# Binding the aromatic patch and flanking loops of RsfS

The binder covers a surface of the ribosomal silencing factor RsfS, from Candidatus Aerophobetes, where strands, a short helical stretch and several loops meet. Aromatic and aliphatic side chains fill much of this surface, with aspartates and exposed backbone groups around them. The binder, a 92-residue miniprotein, rests on it with its second and third helices.

Target sequence: MRISRRKRDLIPKRLIKDAIKIVEDKKAKDIVLLNLKEISTITDYFIICGGESSLHMRSIAQELEENLSKQGVTLLNPKDFMNNRWILLDFGSIVVHIFSQAGRDFYQLERLWADAGKTIVSDQ

Starting binder: MKKPKILVLYDPNDPERSEKYVKKMKEVAKERNVEAVVIEAEELGINKQGMLSLARRVYEQLEKSGKKNYDKLIKYLIKVTKWIEKVRKKLQ

Predicted complex (target, then binder):
Amino acid sequence: MRISRRKRDLIPKRLIKDAIKIVEDKKAKDIVLLNLKEISTITDYFIICGGESSLHMRSIAQELEENLSKQGVTLLNPKDFMNNRWILLDFGSIVVHIFSQAGRDFYQLERLWADAGKTIVSDQ
Amino acid sequence: MKKPKILVLYDPNDPERSEKYVKKMKEVAKERNVEAVVIEAEELGINKQGMLSLARRVYEQLEKSGKKNYDKLIKYLIKVTKWIEKVRKKLQ
Repeated sequence: MRISRRKRDLIPKRLIKDAIKIVEDKKAKDIVLLNLKEISTITDYFIICGGESSLHMRSIAQELEENLSKQGVTLLNPKDFMNNRWILLDFGSIVVHIFSQAGRDFYQLERLWADAGKTIVSDQ
Repeated sequence: MKKPKILVLYDPNDPERSEKYVKKMKEVAKERNVEAVVIEAEELGINKQGMLSLARRVYEQLEKSGKKNYDKLIKYLIKVTKWIEKVRKKLQ
């Protein structure tokens, strides 16, 4: 019998810390954590960050996928790392969004979720 | 007064899953007096693979959740649908 998802969500705290460290180490821009647990049923957290070029965005995405895979956290969507405006990585309880600056300004994903708990991790 | 609407994504490369998802979303929407508008994922024009992944997450939530989560989910899908429509207009 499967135990409630609510109790299994305790793992996301370590996952969040690891994912944030990865994007920070890769020099992602303007890292924001959105807590969606009380307002959405699709995931618990978004991590939204920026890359300065398509190569930088791909480097961030590859490091996330490789590092988290070593920890047993599988990317659930097909790789689309060649997208030069918006790379989405669905890790289940967290979803990481990597935007170019133009993509971030265009899509305004953070405004869609303005009622989420927001933590500014990096504003550079 | 128009019904609120939600976009329901169909992936022609995964018709079996898409058919189940569309059927369930139409049932839930009908019960809540919401229009379910089915669109093929490639017509979305936005991060197709990422949006399909999140749509599958919605389906998984419907399979696991009680009726209370259906109301919360529909509320946010209406919001997401409005955002998608704004983005698609900007892409034209």

None of these binders has been made or assayed, so every structure and outcome here is computed. Each step edits the best design so far and is compared with it.

## The loop around target T41 and I42

Step 1 makes K72R in helix 3, and the edit is predicted to be neutral. The lysine hydrogen-bonds to the backbone of target E38 and lies against target I39, whereas the arginine only grazes the loop from K37 to T41. Those lysine contacts seem to contribute little, and the starting design stays.

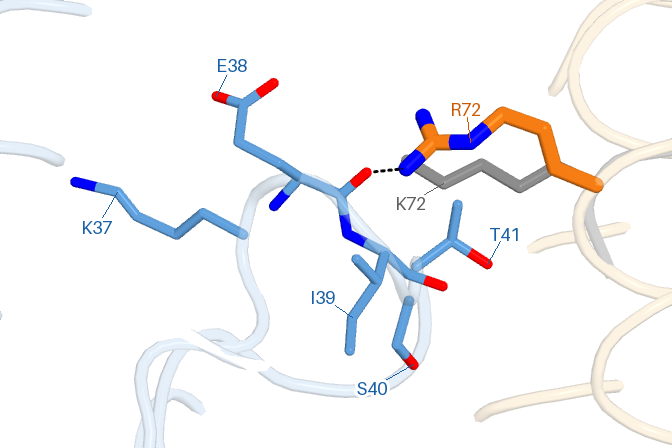
Binder K72R beside target K37 to T41, with the old side chain gray, the new one orange and target residues blue. Each close-up shows one of several predicted models, with close polar atoms joined by dashes; a bond that most other predictions lack is treated as absent in the text.

Step 2 pairs R57D in helix 2 with L91Q in helix 3, and the modelled interface deteriorates sharply. Binder R57 forms a salt bridge with target D90, hydrogen-bonds to the backbone of I42 and leans on I42 and G92. Aspartate gives all this up and puts a negative charge near D90. The binder shifts, and its Q49 and S53 lose their contacts. Glutamine at 91 still touches target F106 as leucine does, so the charge reversal is the likelier cause, though the edits are not separated. Both are dropped.

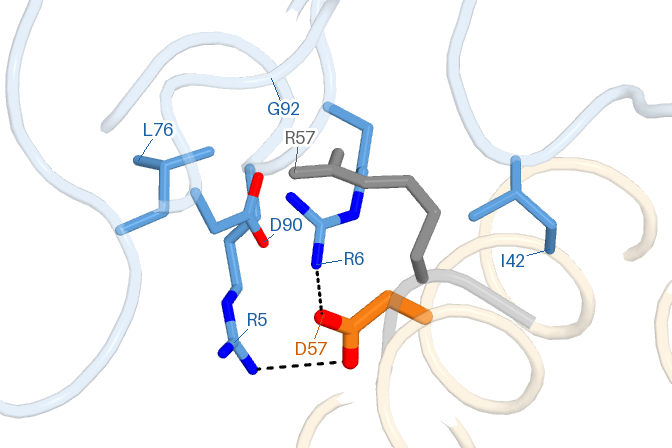
Binder R57D with target I42, L76, D90 and G92.

Step 3 introduces V58E in helix 2, giving what is expected to be a much stronger binder. Valine touches only target I42. Glutamate keeps that contact and reaches target T41, both lying against it and hydrogen-bonding to it. The binder also settles differently: its M51 meets target F46 and W86 and its I46 meets target D80, while its Q49 and S53 let go. The gain may owe as much to this repositioning as to the new bond. The variant becomes the best design so far.

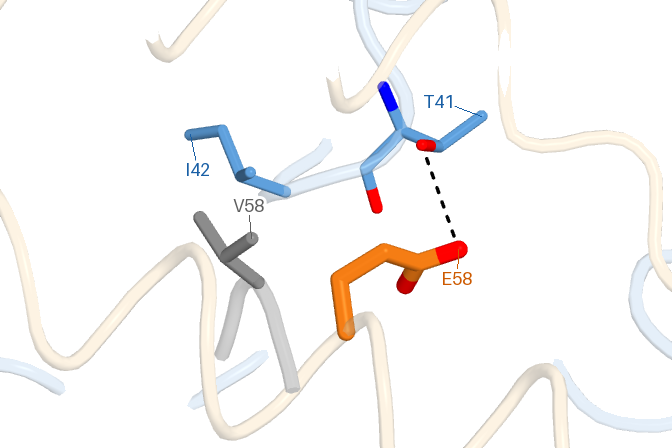
Binder V58E with target T41 and I42.

With E58R at the same position in step 4, predicted binding is about unchanged. Arginine also contacts target T41 and I42, and hydrogen-bonds to both the side chain and the backbone of T41. Since opposite charges serve about equally, the position probably needs length and a polar tip that can reach the threonine. E58 is retained.

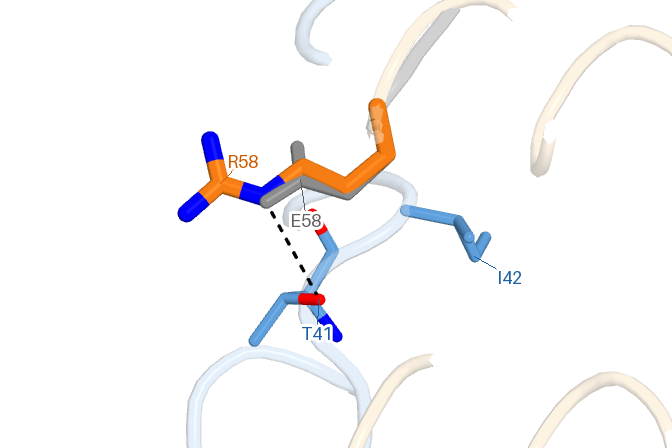
Binder E58R with target T41 and I42.

## Around target W86 and F106

Step 5 combines N47Q and K48M in helix 2, and the design is predicted to bind more tightly. Asparagine at 47 rests on target W86 and hydrogen-bonds to its backbone. Glutamine, longer by a methylene, does the same and adds a hydrogen bond to target D80. At 48, lysine only brushes target W86, and methionine brushes W86 and Y107. The added bond is a plausible explanation, but neither edit is tried alone. Both are carried forward in the new best design so far.

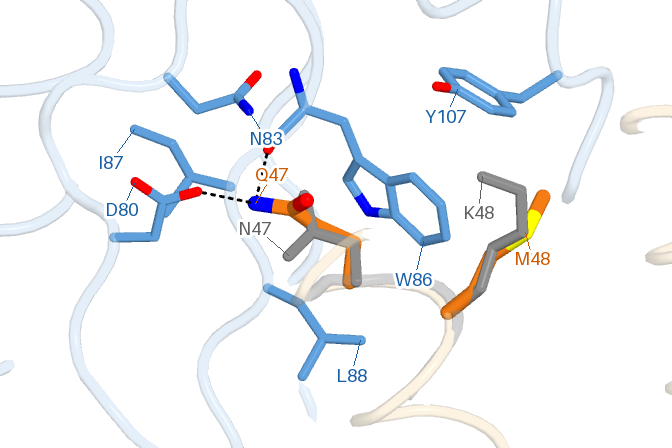
Binder N47Q and K48M with target D80, N83, W86 and Y107.

In step 6, S65E in helix 2 and L91E in helix 3 are together predicted to be neutral. Position 65 makes no lasting contact with either side chain. At 91, glutamate lies against target F106 as leucine does, presumably through its methylenes. This tolerance of a polar residue adds to the suspicion that R57D drives the loss in step 2. Neither edit is kept.

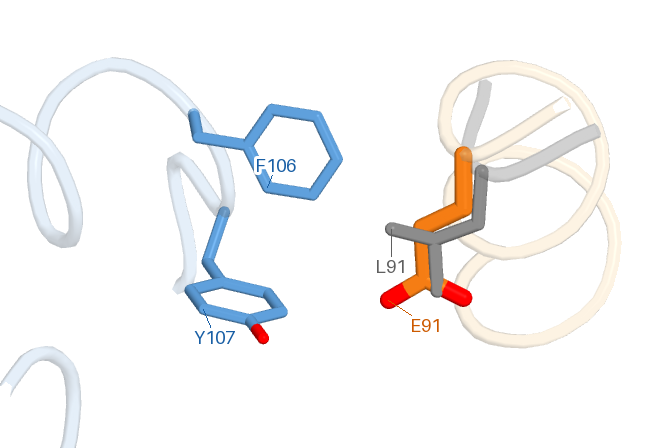
Binder L91E with target F106 and Y107.

## Between target I42 and D90

Step 7, L73M in helix 3, leaves the modelled interface about as good as before. Leucine is only just within reach of target I42, and methionine has no consistent partner. Elsewhere, binder K72 gains target S40 and binder I46 loses target D80. Swapping similar nonpolar residues at so marginal a position seems to matter little, and L73 stays.

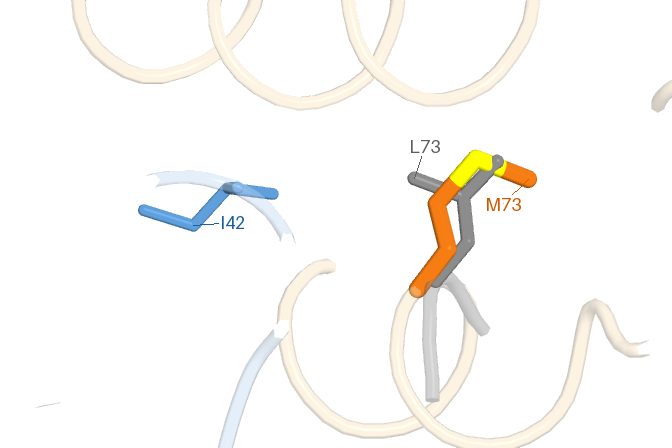
Binder L73M near target I42.

Step 8 makes A55K and R57Y in helix 2, and the result is expected to be a weaker binder. In the best design so far, R57 bridges to target D90, hydrogen-bonds to the backbones of I42 and G92, and lies against L76 and G92. Tyrosine merely rests on I42, and has no positive charge to offer the aspartate. Position 55 stays peripheral, exchanging a slight touch on target I42 for one on W113. Binder K79 also loses its bond to the backbone of target L112. Losing the arginine's polar network probably explains the decline, although A55K may contribute. The pair is discarded.

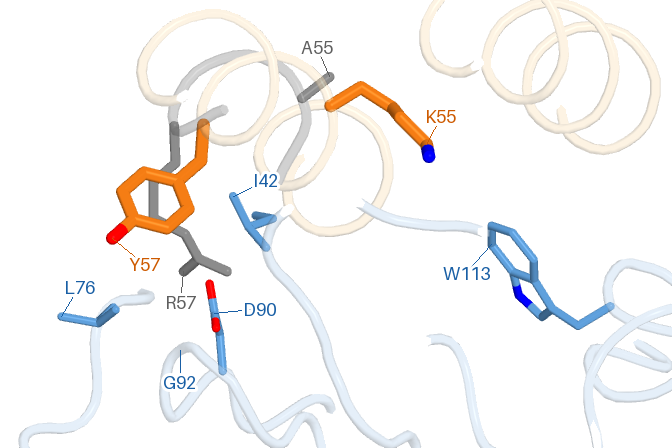
Binder R57Y and A55K with target I42, L76, D90, G92 and W113.

## The central hydrophobic surface and its rim

For step 9, M51L in helix 2 and W83F in helix 3, the predicted effect is neutral. Leucine keeps the methionine's contacts with target W86 and L88 but no longer reaches W113. Phenylalanine covers target W86, Y107, L109 and L112 just as tryptophan does, though it lacks the ring NH and loses the bond to the backbone of Y107. Nonpolar coverage therefore seems more important here than that bond. The design keeps M51 and W83.

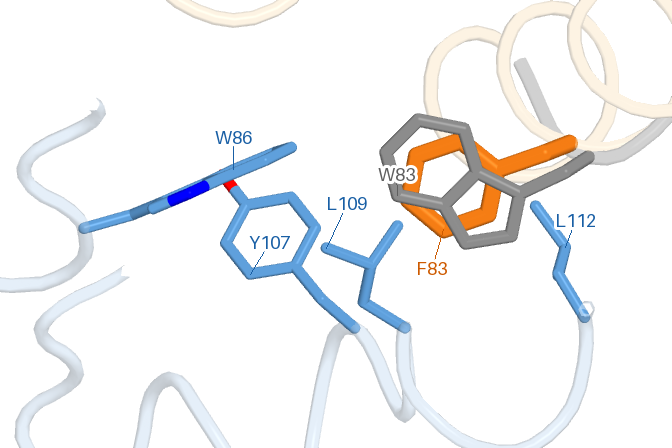
Binder W83F with target W86, Y107, L109 and L112.

Step 10 brings together Q47R in helix 2 and Y76D in helix 3, and is predicted to be strongly deleterious. The variant cannot be placed reliably on the target, so its new contacts are unknown. Beforehand, binder Q47 bonds to target D80 and W86, and binder Y76 lies against target I42 and W113. A short, charged aspartate would be a poor substitute for a ring between those nonpolar groups, and arginine may not fit where glutamine does. Either edit could be responsible, and neither is adopted.

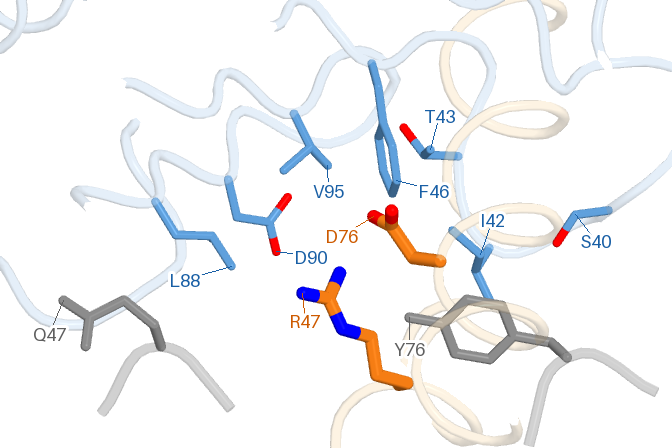
The Q47R and Y76D variant laid onto the earlier design's pose, near target I42, F46, L88, D90 and V95.

Step 11 enlarges two helix 3 residues with L73F and V87L, and the modelled interface deteriorates. Phenylalanine turns a glancing contact with target I42 into a fuller one, while leucine meets target F106 and Y107 as valine does. Binder K90, however, loses its hydrogen bond to the backbone of F106. The added bulk may nudge the helix out of position, but the contacts do not settle the cause. Both edits are set aside.

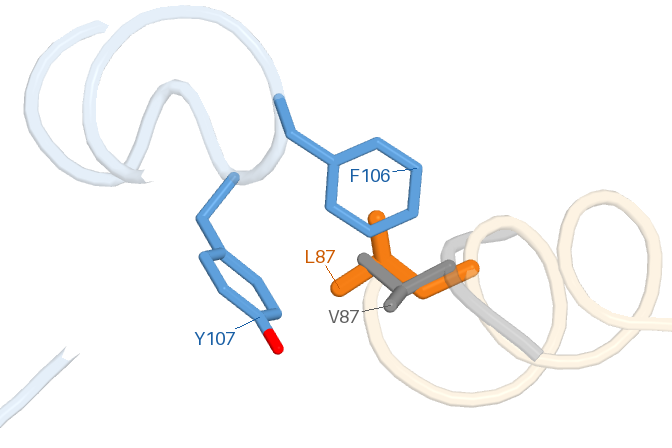
Binder V87L with target F106 and Y107.

After Q47F in helix 2 and K79D in helix 3, step 12 is predicted to bind more weakly. Phenylalanine lies against target N83 and W86 but cannot make the glutamine's hydrogen bonds. Binder K79 forms a salt bridge with target D115, bonds to the backbone of L112 and rests on L112 and W113; aspartate replaces these with a hydrogen bond to W113. Binder R57 also loses hold of target G92. Each edit removes well-matched polar contacts, so both may share in the loss, and neither is kept.

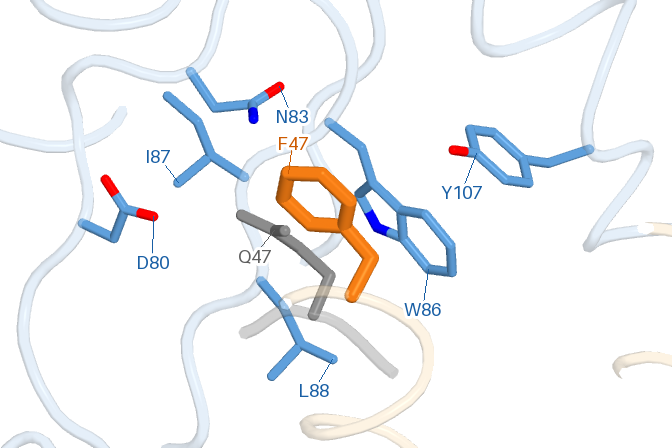
Binder Q47F with target D80, N83 and W86.

## The strands beneath helix 2

Step 13 makes M51W alone, and the variant is expected to be a far weaker binder. Methionine sits against target W86, L88 and W113. Tryptophan loses L88 but spreads to F46, H97 and L109. Meanwhile, binder L54 loses target F46 and binder K90 loses its backbone bond to target F106. The large, rigid ring probably crowds a space that suits methionine or leucine and disturbs other contacts, so touching more of the target is no assurance of a better fit. M51 stays.

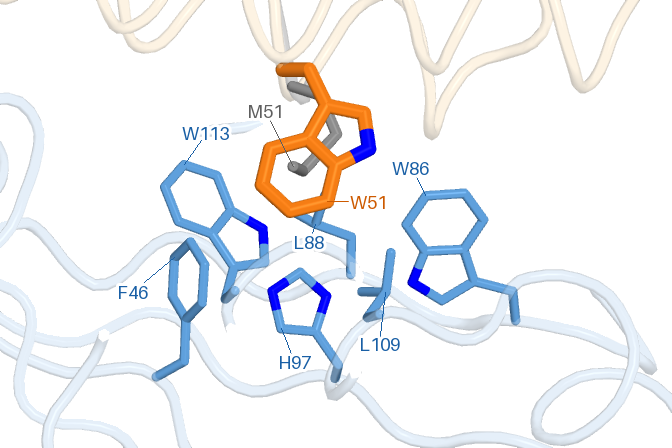
Binder M51W with target F46, W86, L88, H97, L109 and W113.

Step 14 applies G50W and A55L in helix 2, with no clear change in predicted binding. Glycine hardly reaches target L88, whereas tryptophan extends over target L76, N77, P78, L88 and D90 and hydrogen-bonds to D90. Leucine at 55, like alanine, only skims target I42. Binder M51 loses target L88 and binder R57 loses target G92, which may offset what the ring gains. There appears to be room for bulk at 50, but the pair is not carried forward.

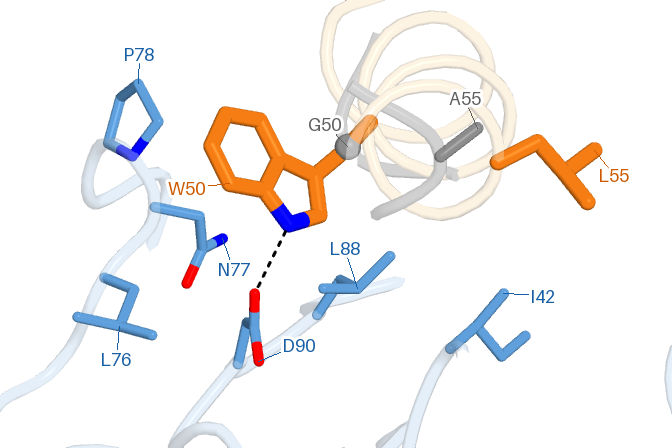
Binder G50W and A55L with target I42, L76, N77, P78, L88 and D90.

In step 15, I46L and M51Q in helix 2 are predicted to be highly deleterious. Leucine at 46 retains the isoleucine's contact with target D80 but loses P78. Glutamine at 51 gives up the methionine's close packing and only grazes target F46, W86, L88 and H97. A polar amide in these largely nonpolar surroundings is the likelier problem, though I46L cannot be excluded. Both are dropped.

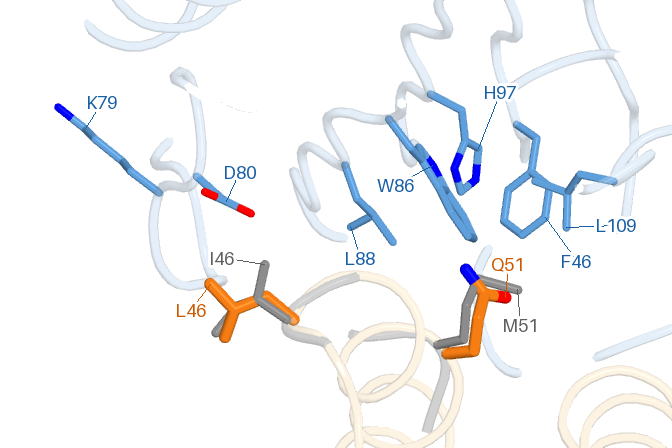
Binder M51Q and I46L with target F46, D80, W86, L88 and H97.

## The loop joining the binding helices

Step 16, K67L in the binder loop between helices 2 and 3, is predicted to be neutral. Neither lysine nor leucine contacts the target consistently, which probably explains why removing the charge has so little effect. K67 is retained.

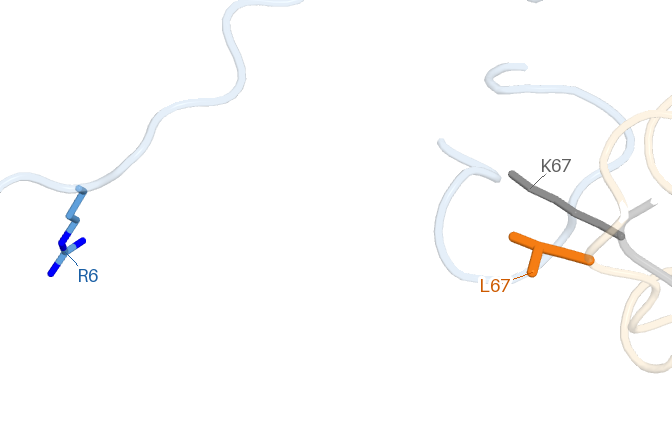
Binder K67L with target R6.

## The resulting complex

The best design overall is the one from step 5, carrying N47Q, K48M and V58E. Its interface is modelled with confidence, and it is predicted to bind much more tightly than the starting design.

Final binder: MKKPKILVLYDPNDPERSEKYVKKMKEVAKERNVEAVVIEAEELGIQMQGMLSLARREYEQLEKSGKKNYDKLIKYLIKVTKWIEKVRKKLQ

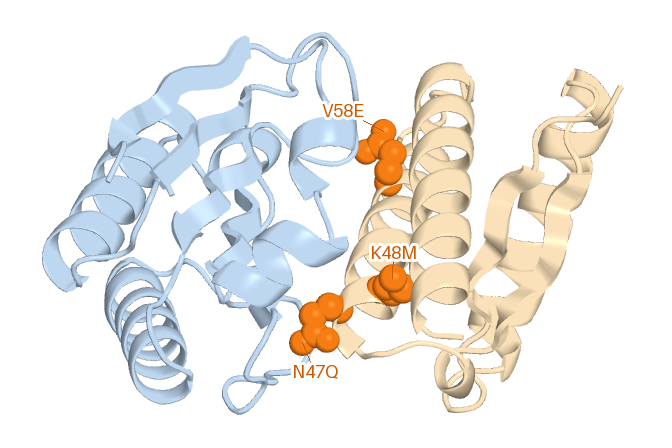
The whole final complex, with the target pale blue, the binder pale orange and the side chains that differ from the start as orange spheres.

## What RsfS wants from a binder

The predictions favor a nonpolar center of well-matched size. Binder position 51 suits a medium hydrophobic residue, methionine or apparently leucine, against target W86 and L88. Position 83 suits an aromatic ring over target W86, Y107, L109 and L112. Binder L54, Y76, V80 and V87 extend this layer across target I42, F46, W113, F106 and Y107, although their individual contributions are not isolated.

Around that center, the predictions favor long polar side chains. The clearest case is glutamate or arginine at binder 58, reaching target T41. Evidence from paired edits also supports binder R57 against target D90, binder K79 against target D115, and binder Q47 between target D80 and the backbone of W86.

They argue against tryptophan at binder 51 and, less certainly, against glutamine there, aspartate at 57, 76 or 79, tyrosine at 57, arginine or phenylalanine at 47, and enlarging 73 and 87 together. Binder positions 65, 67, 72 and 91 appear to tolerate change, with no predicted gain from the substitutions tried.